# Editing a minibinder against a Streptomyces STAS domain

The target is a STAS domain-containing protein from Streptomyces, and the binder is a 64-residue, three-helix miniprotein.

Target sequence: MNPEQPTAVVVLPDPLTRADVPRLCAELAAALTASPTAEASCDTSAVAHPDLTTIEAIARLSLTARRMGAPGLRLCNTPPELRALLDLVGLGKTLT

Starting binder: SYKLRKLTKEDKEEKEEFVEFMKEVIKENGEEPTERDIRNIKTLFQPGSAEDTKAMVEEEAAAN

In silico complex, binder last:
């Protein structure tokens, strides 16, 4: 692992729709393809009202990161309500 | 407020696909989905109801 690796960051938009999810995953995959050793991160600061679509986006981004060879997806600026929702669905332990 | 929409056949198919997808994600992260996780995932699949999502979050906080 090269310690100089950049971070591939995907930002969740506000509003977030189901149509956004494949595009966000493609953005992350493209960034990781261009820099295979980059760390994957998702900035959740803009999410005002987390719901099912928020969880789906994070879950699909996490899977995308792992399948591209990253150890997982790091969440940044996670609001408390979103953290609680992640805990509810079994994702709170692994998305830090 | 109230729920505006019951599940159609297409919504039921999406729900089952989402549940299986979430179980796969939990497993890929090195965990095993619990019955509570699966129940919460199924409950979360209620299109368009932020109040129901907030109630789920409040219930989880009270359990902790």
């Amino acid at each position: 692992m090269n310690p100089e690796q950049p971070t591939a960051v995907v930002v969740l938009p506000d509003p977030l729709t189901r149509a956004d999810v494949p595009r966000l995953c493609a953005e992350l995959a493209a960034a990781l393809t261009a820099s295979p050793t980059a760390e994957a991160s998702c900035d959740t600061s803009a999410v005002a009202h987390p719901d099912l679509t928020t969880i789906e986006a994070i879950a699909r981004l996490s899977l995308t990161a792992r399948r591209m060879g990253a150890p997982g997806l790091r969440l940044c600026n996670t609001p408390p309500e979103l953290r609680a929702l992640l805990d509810l669905v079994g994702l709170g332990k692994t998305l830090t | 407020s109230y729920k505006l929409r019951k599940l159609t056949k297409e919504d039921k198919e999406e729900k089952e696909e989402f549940v299986e997808f979430m179980k796969e994600v939990i497993k890929e992260n090195g965990e095993e989905p619990t019955e509570r996780d699966i129940r919460n995932i199924k409950t979360l699949f209620q299109p368009g109801s932020a109040e129901d999502t907030k109630a789920m979050v409040e219930e989880e906080a009270a359990a902790n």

The site spans two target helices and their neighboring loops. L52, I55, A59, L85, L88 and V89 form a hydrophobic surface, bordered by charged residues such as D51, R66 and E81.

Nothing here is measured: the structures are predicted, and each effect on binding is a computed judgment of the interface. Each step edits the template, meaning the best design so far, and only edits that improve it are carried forward.

## The contacts around target L85 and L88

The first step is E31→D + N40→D. Binder E31 rests on target T94, while N40 lies against target L88 and hydrogen bonds to its backbone. The prediction is far worse than for the template. No reliable complex emerges, so the new contacts are unknown. Aspartate lacks asparagine's hydrogen bond donor, a plausible cost, but the two edits are not separated.

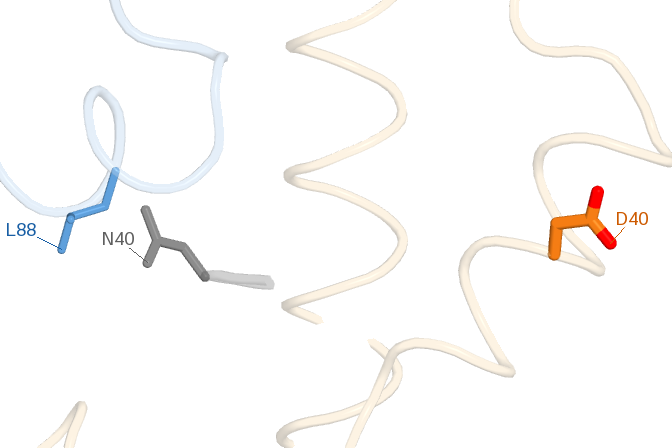
N40→D beside target L88, with the variant laid onto the earlier pose, the old side chain gray, the new one orange and the target blue. In every panel, a dashed line is a polar contact in that particular model; the text goes by what most predictions agree on, which may be fewer bonds.

Next comes E28→D + V57→L. Binder E28 contacts target L63 and R66, and V57 sits on target A84 and L85. The computed effect on binding is about flat. D28 keeps target L63 and forms a salt bridge with R66, while binder L57 finds no steady partner, so a gain may offset a loss.

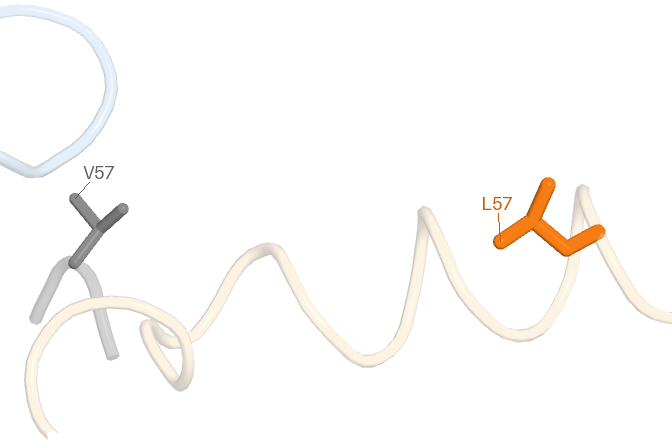
V57→L, with the old binder laid onto the new pose and no target residue close enough to draw.

In E24→Q + L44→A, the glutamate has no steady contact, whereas the leucine touches target L52, I55 and L85. The modelled variant binds less favorably than the template and cannot be placed with confidence. The likelier cause is alanine, which is too short to fill the space among those hydrophobic side chains.

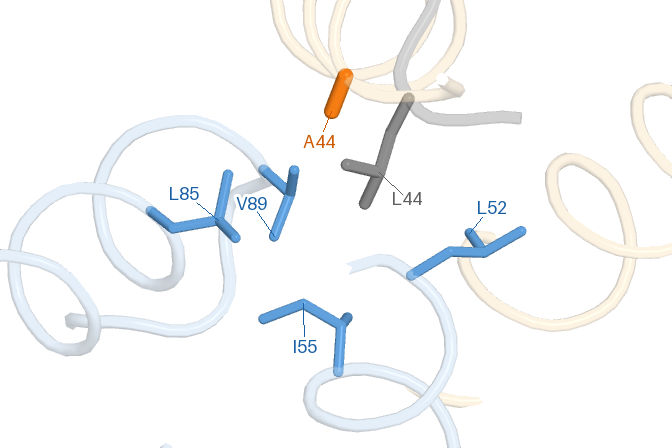
L44→A among target L52, I55, L85 and V89.

K27→R + T53→V changes a lysine with no lasting target contact and a threonine lying on target L85. Grafting the pair onto the template improves its predicted grip, and both are kept. R27 remains unengaged, and V53 only grazes target P50 and D51. Replacing a hydroxyl with a methyl may suit this largely nonpolar neighborhood, though the contacts show no clear gain and neither edit is tested alone.

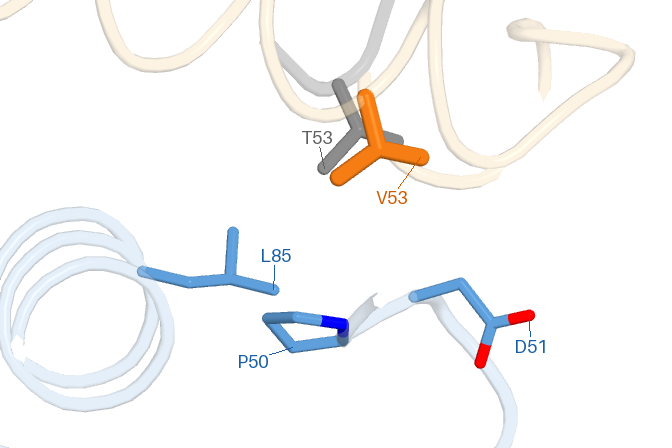
T53→V near target P50, D51 and L85.

## The loop between binder helices 2 and 3, and its flanks

P47→A alters a loop residue with no steady hold on the target. The change is predicted to help binding greatly, and it joins the template. The contacts do not explain this: A47 has no partner either, and the binder loses the N29 hydrogen bond to target S62 and the M56 contact with target L88. Perhaps releasing proline's backbone restraint lets the helices settle better.

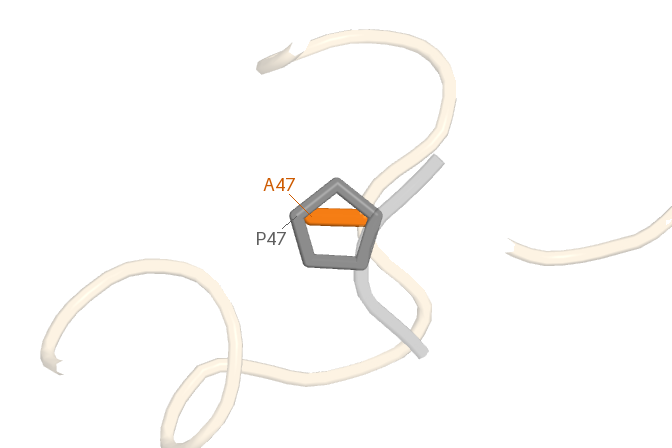
P47→A, with no target residue near enough to show.

K54→I replaces a helix 3 lysine that lies against target E81. Compared with the template, it is computed to be far worse. I54 only brushes target E81, A84 and L88, and binder V53, V57 and E60 all lose packing. A long, positive side chain probably suits this acidic edge and helps seat the helix.

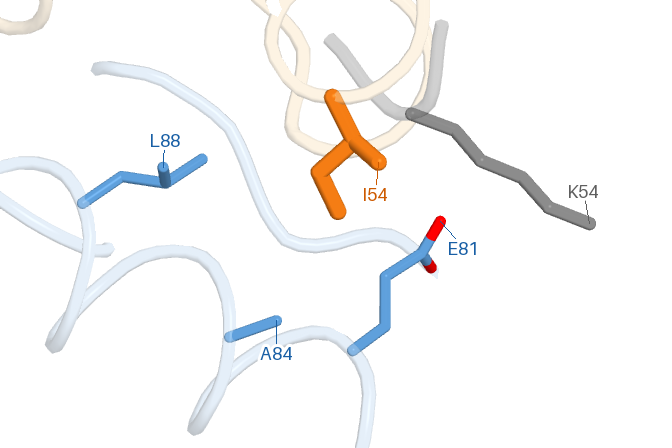
K54→I near target E81, A84 and L88, with the old binder laid onto the new pose.

In K12→E + F45→W, the lysine makes no steady contact and the phenylalanine covers target L52. The computed outcome is strongly negative for binding. E12 stays unengaged, W45 hardly reaches target L52, and binder V53 and K54 lose their packing. The larger ring may displace helix 3, although the charge reversal could also contribute.

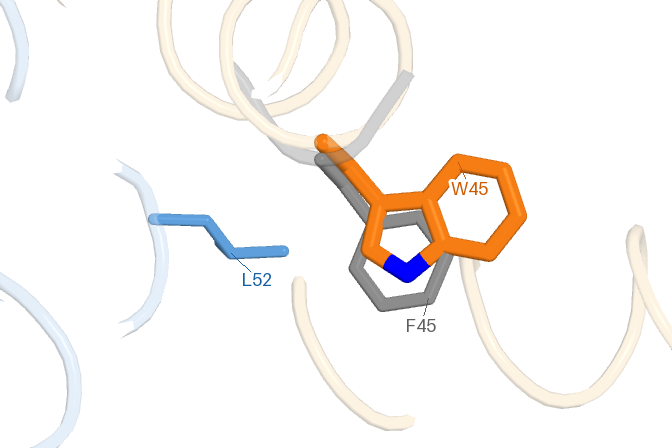
F45→W beside target L52.

## The polar rim and the hydrophobic center

E14→K + E31→G edits a glutamate salt-bridged to target R18 and another resting on target T94. In the modelled complex, the variant binds about as favorably as the template. K14 has no steady partner and G31 only skims target T94, while binder F21 and V25 pick up target L63. These rim contacts appear dispensable, or easily compensated.

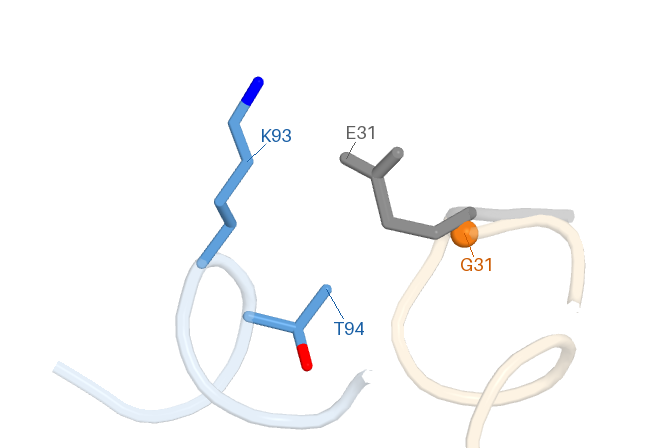
E31→G near target K93 and T94.

L44→F + V57→Y makes two aliphatic residues aromatic. Binder L44 meets target L52, I55 and L85, and V57 now meets target L85 and L88. Together the edits loosen the predicted grip. F44 adds target D51 and V89, but Y57 retains only L88, and binder D37 and V53 lose contacts. The extra bulk may prop the surfaces apart.

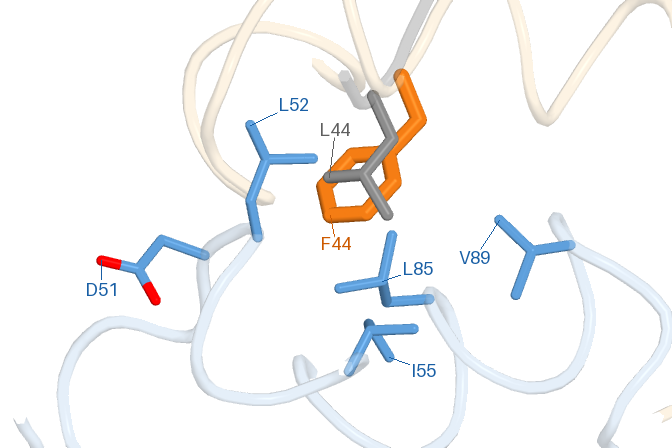
L44→F among target D51, L52, I55, L85 and V89.

## Along binder helix 3

V53→W enlarges a residue lodged against target D51 and L85. This edit is predicted to hurt binding badly. W53 touches target P50 and L85 and hydrogen bonds to the P50 backbone, but gives up D51. The contacts alone hardly explain so large a penalty; the space may be too tight for an indole.

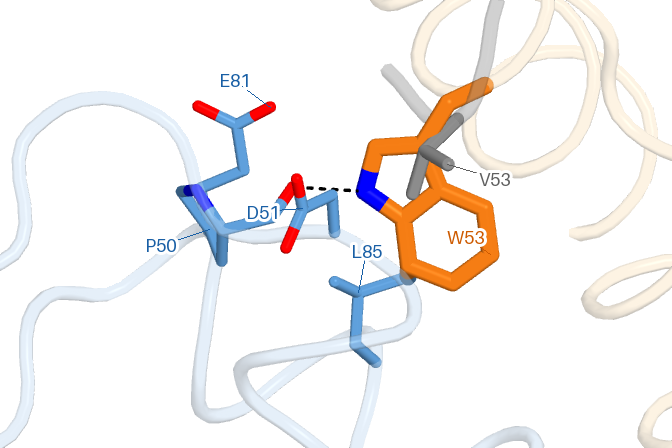
V53→W with target P50, D51, E81 and L85.

E31→D + V53→E changes that same valine, along with the loop glutamate on target T94. The prediction comes out worse than the template's. D31 gains a salt bridge to target K93, while E53 touches only target D51, and binder L44, F45 and V57 lose hydrophobic contacts. Placing one carboxylate beside another is the likely problem, though the loop edit may share the cost.

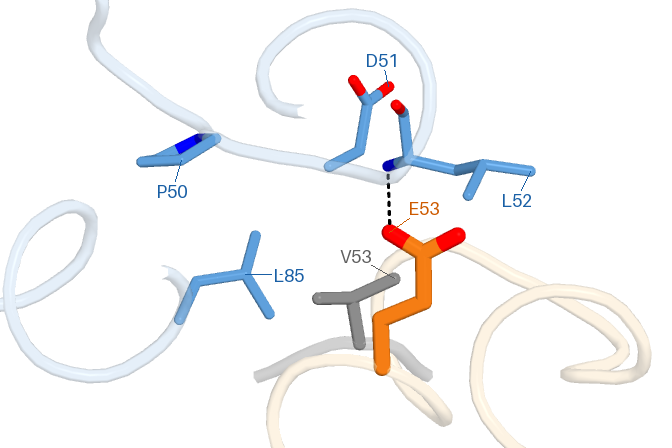
V53→E with target P50, D51, L52 and L85.

For A50→Y + M56→Y, the alanine starts against target H49 and the methionine just reaches target L88. Computed binding is essentially level. Y50 spreads over target P50, E81, A84, L85 and L88 and makes a backbone hydrogen bond with P50. However, Y56 has no steady contact and binder V53 loses its packing, so one set of contacts seems to replace another.

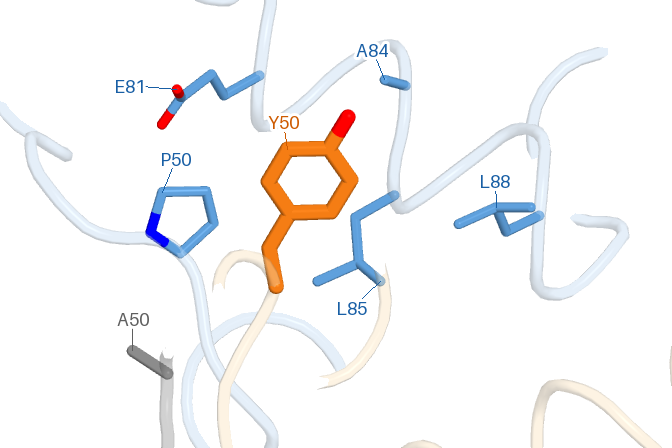
A50→Y with target P50, E81, A84, L85 and L88, the old binder laid onto the new pose.

F18→M + A50→W alters the residues facing target L52 and H49, respectively. The modelled variant binds far less favorably than the template. M18 touches target L52 and E56, and W50 hydrogen bonds to target H49 while reaching P50 and E81. Meanwhile binder L44 loses target I55, and V53 loses target D51. Gains at the edge may come at the center's expense, through either edit.

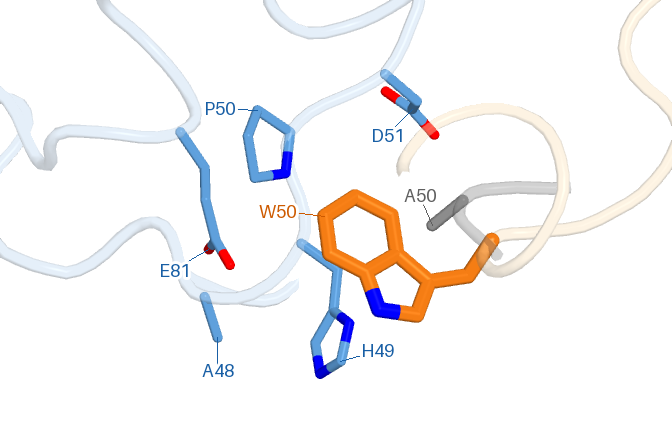
A50→W with target A48, H49, P50, D51 and E81.

## Around target residues 87 to 90

E14→N + E60→S removes two acids, the first paired with target R18 and the second lying on target L88. The predicted grip is about unchanged. N14 loses the salt bridge, again suggesting that it matters little, and S60 still reaches target L88 despite its shorter side chain.

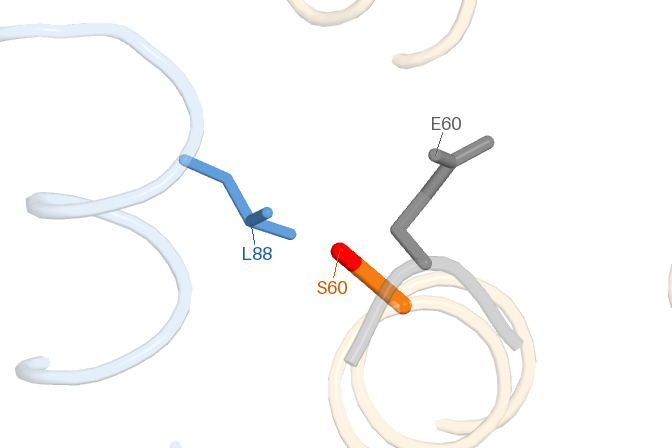
E60→S beside target L88.

In K15→Q + D37→W, the lysine has no steady partner and the aspartate lies over target V89 and G90. The pair is predicted to help binding, and both enter the template. W37 keeps those contacts and adds a hydrogen bond to the backbone of target D87, while Q15 stays unengaged. An indole offers nonpolar surface and an NH donor, making it the likelier contributor, though it is never tested alone.

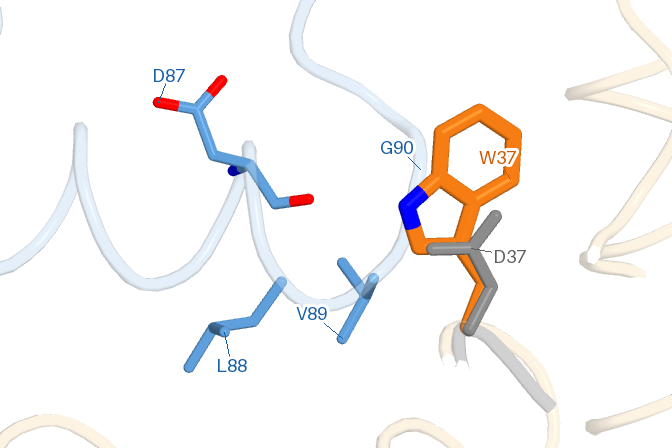
D37→W with target D87, L88, V89 and G90.

M56→Y now appears by itself, at a methionine that lightly touches target L85. Against the updated template, the prediction is far worse. Y56 makes no steady contact, binder M22 and I26 lose target L91 and G90, and the W37 hydrogen bond moves to target V89. Tyrosine may shift how the binder sits. Its earlier tolerance could reflect the accompanying A50→Y or the different template.

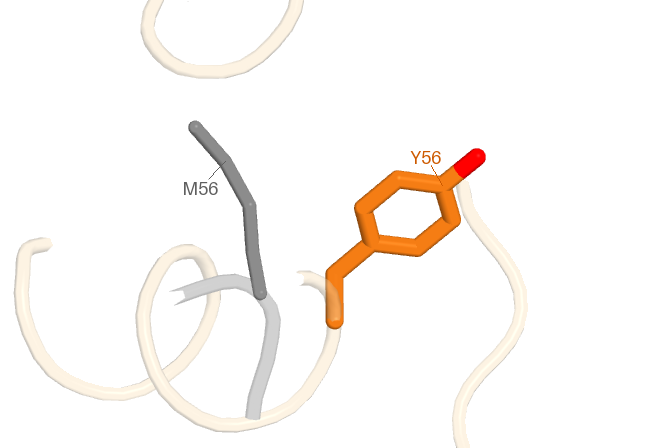
M56→Y, with the old binder laid onto the new pose and no target residue within drawing range.

## The faces of binder helices 1 and 2

V25→Q + I26→V changes neighbors that rest on target A59 and G90, respectively. The computed outcome is negative for binding. V26 keeps target G90, but Q25 trades target A59 for a hydrogen bond to R66, and binder E28 and N29 lose their own bonds to that arginine. Glutamine seems to sacrifice packing only to compete for an occupied partner, though the shorter V26 may also matter.

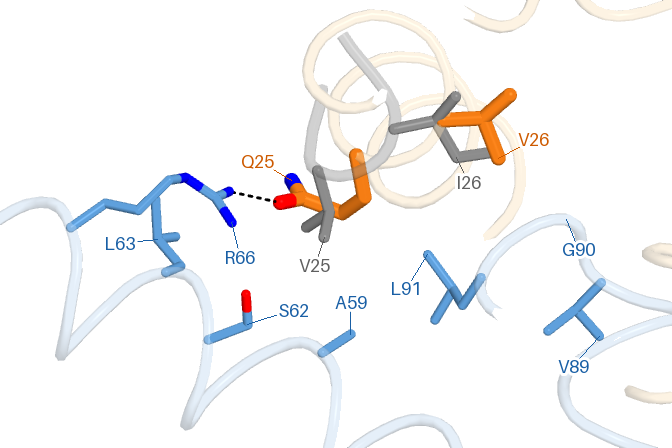
V25→Q + I26→V with target A59, S62, L63, R66, V89, G90 and L91.

In F21→Y + E60→D, the ring starts on target A59 and R60, and the acid on target L88. The variant is expected to bind about as well as the template. Y21 adds target L63 and D60 keeps L88, although binder W37 loses its bond to target D87. Both edits are conservative, which probably preserves the fit.

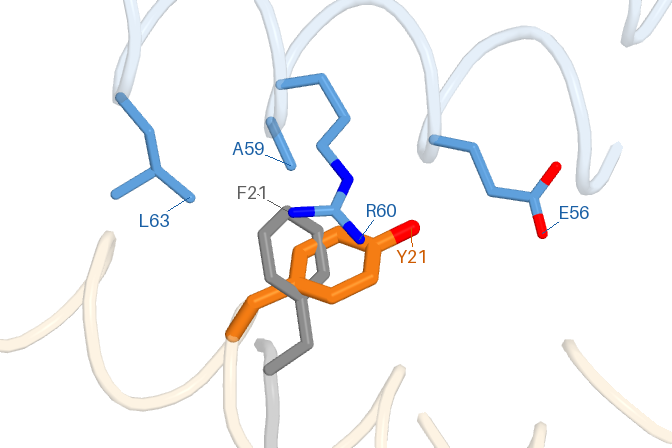
F21→Y with target E56, A59, R60 and L63.

L44→I moves the branch point of the side chain facing target L52, I55 and L85. The edit is neutral for predicted binding. I44 retains the same partners, consistent with a site that suits a medium-sized aliphatic residue.

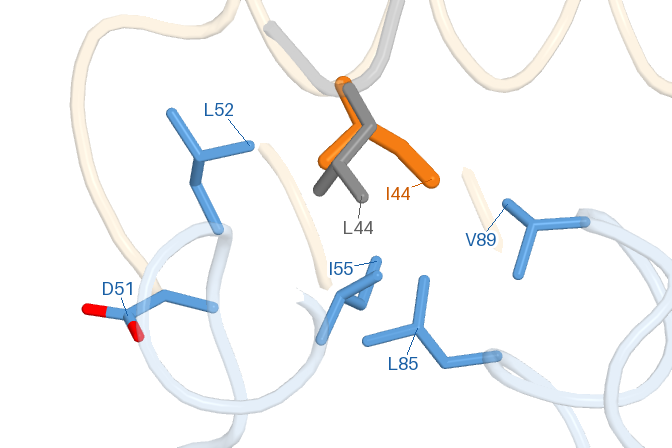
L44→I among target D51, L52, I55, L85 and V89.

## The whole interface

The best design carries K15→Q + K27→R + D37→W + P47→A + T53→V. It is predicted to bind far better than the starting binder, and its interface is modelled with confidence.

Final binder: SYKLRKLTKEDKEEQEEFVEFMKEVIRENGEEPTERWIRNIKTLFQAGSAEDVKAMVEEEAAAN

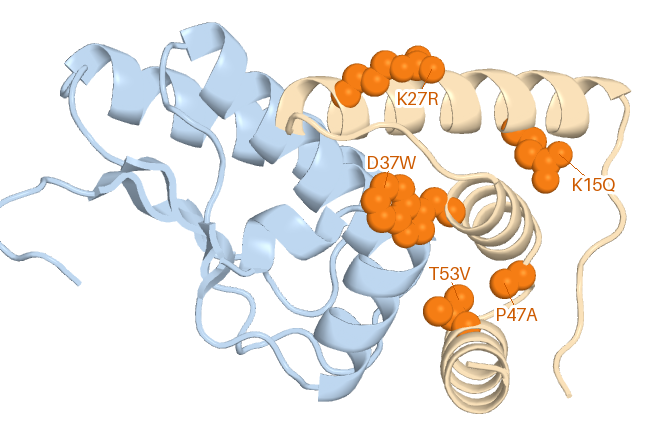
The final complex, with the target pale blue, the binder pale orange and the side chains that differ from the start as orange spheres.

The predictions favor a close-fitting hydrophobic face. At its center, binder position 44 suits leucine or isoleucine against target L52, I55 and L85, with F18 and F45 also covering L52. Helix 1 supplies phenylalanine or tyrosine at 21 and nonpolar M22, V25 and I26. On helix 2, W37 and N40 combine packing with hydrogen bonds to the target backbone at D87 and L88. Helix 3 does best with compact valine at 53 and lysine at 54 beside target E81, and the preceding loop strongly prefers alanine to proline at 47. Binder positions 14 and 60 tolerate the polar replacements tried.

Single edits argue against tryptophan at 53, isoleucine at 54 and tyrosine alone at 56. Paired edits, less conclusively, disfavor alanine or phenylalanine at 44, tryptophan at 45 or 50, acids at 40 or 53, and glutamine at 25. Overall, the predictions favor keeping the central packing intact over adding contacts that disturb it.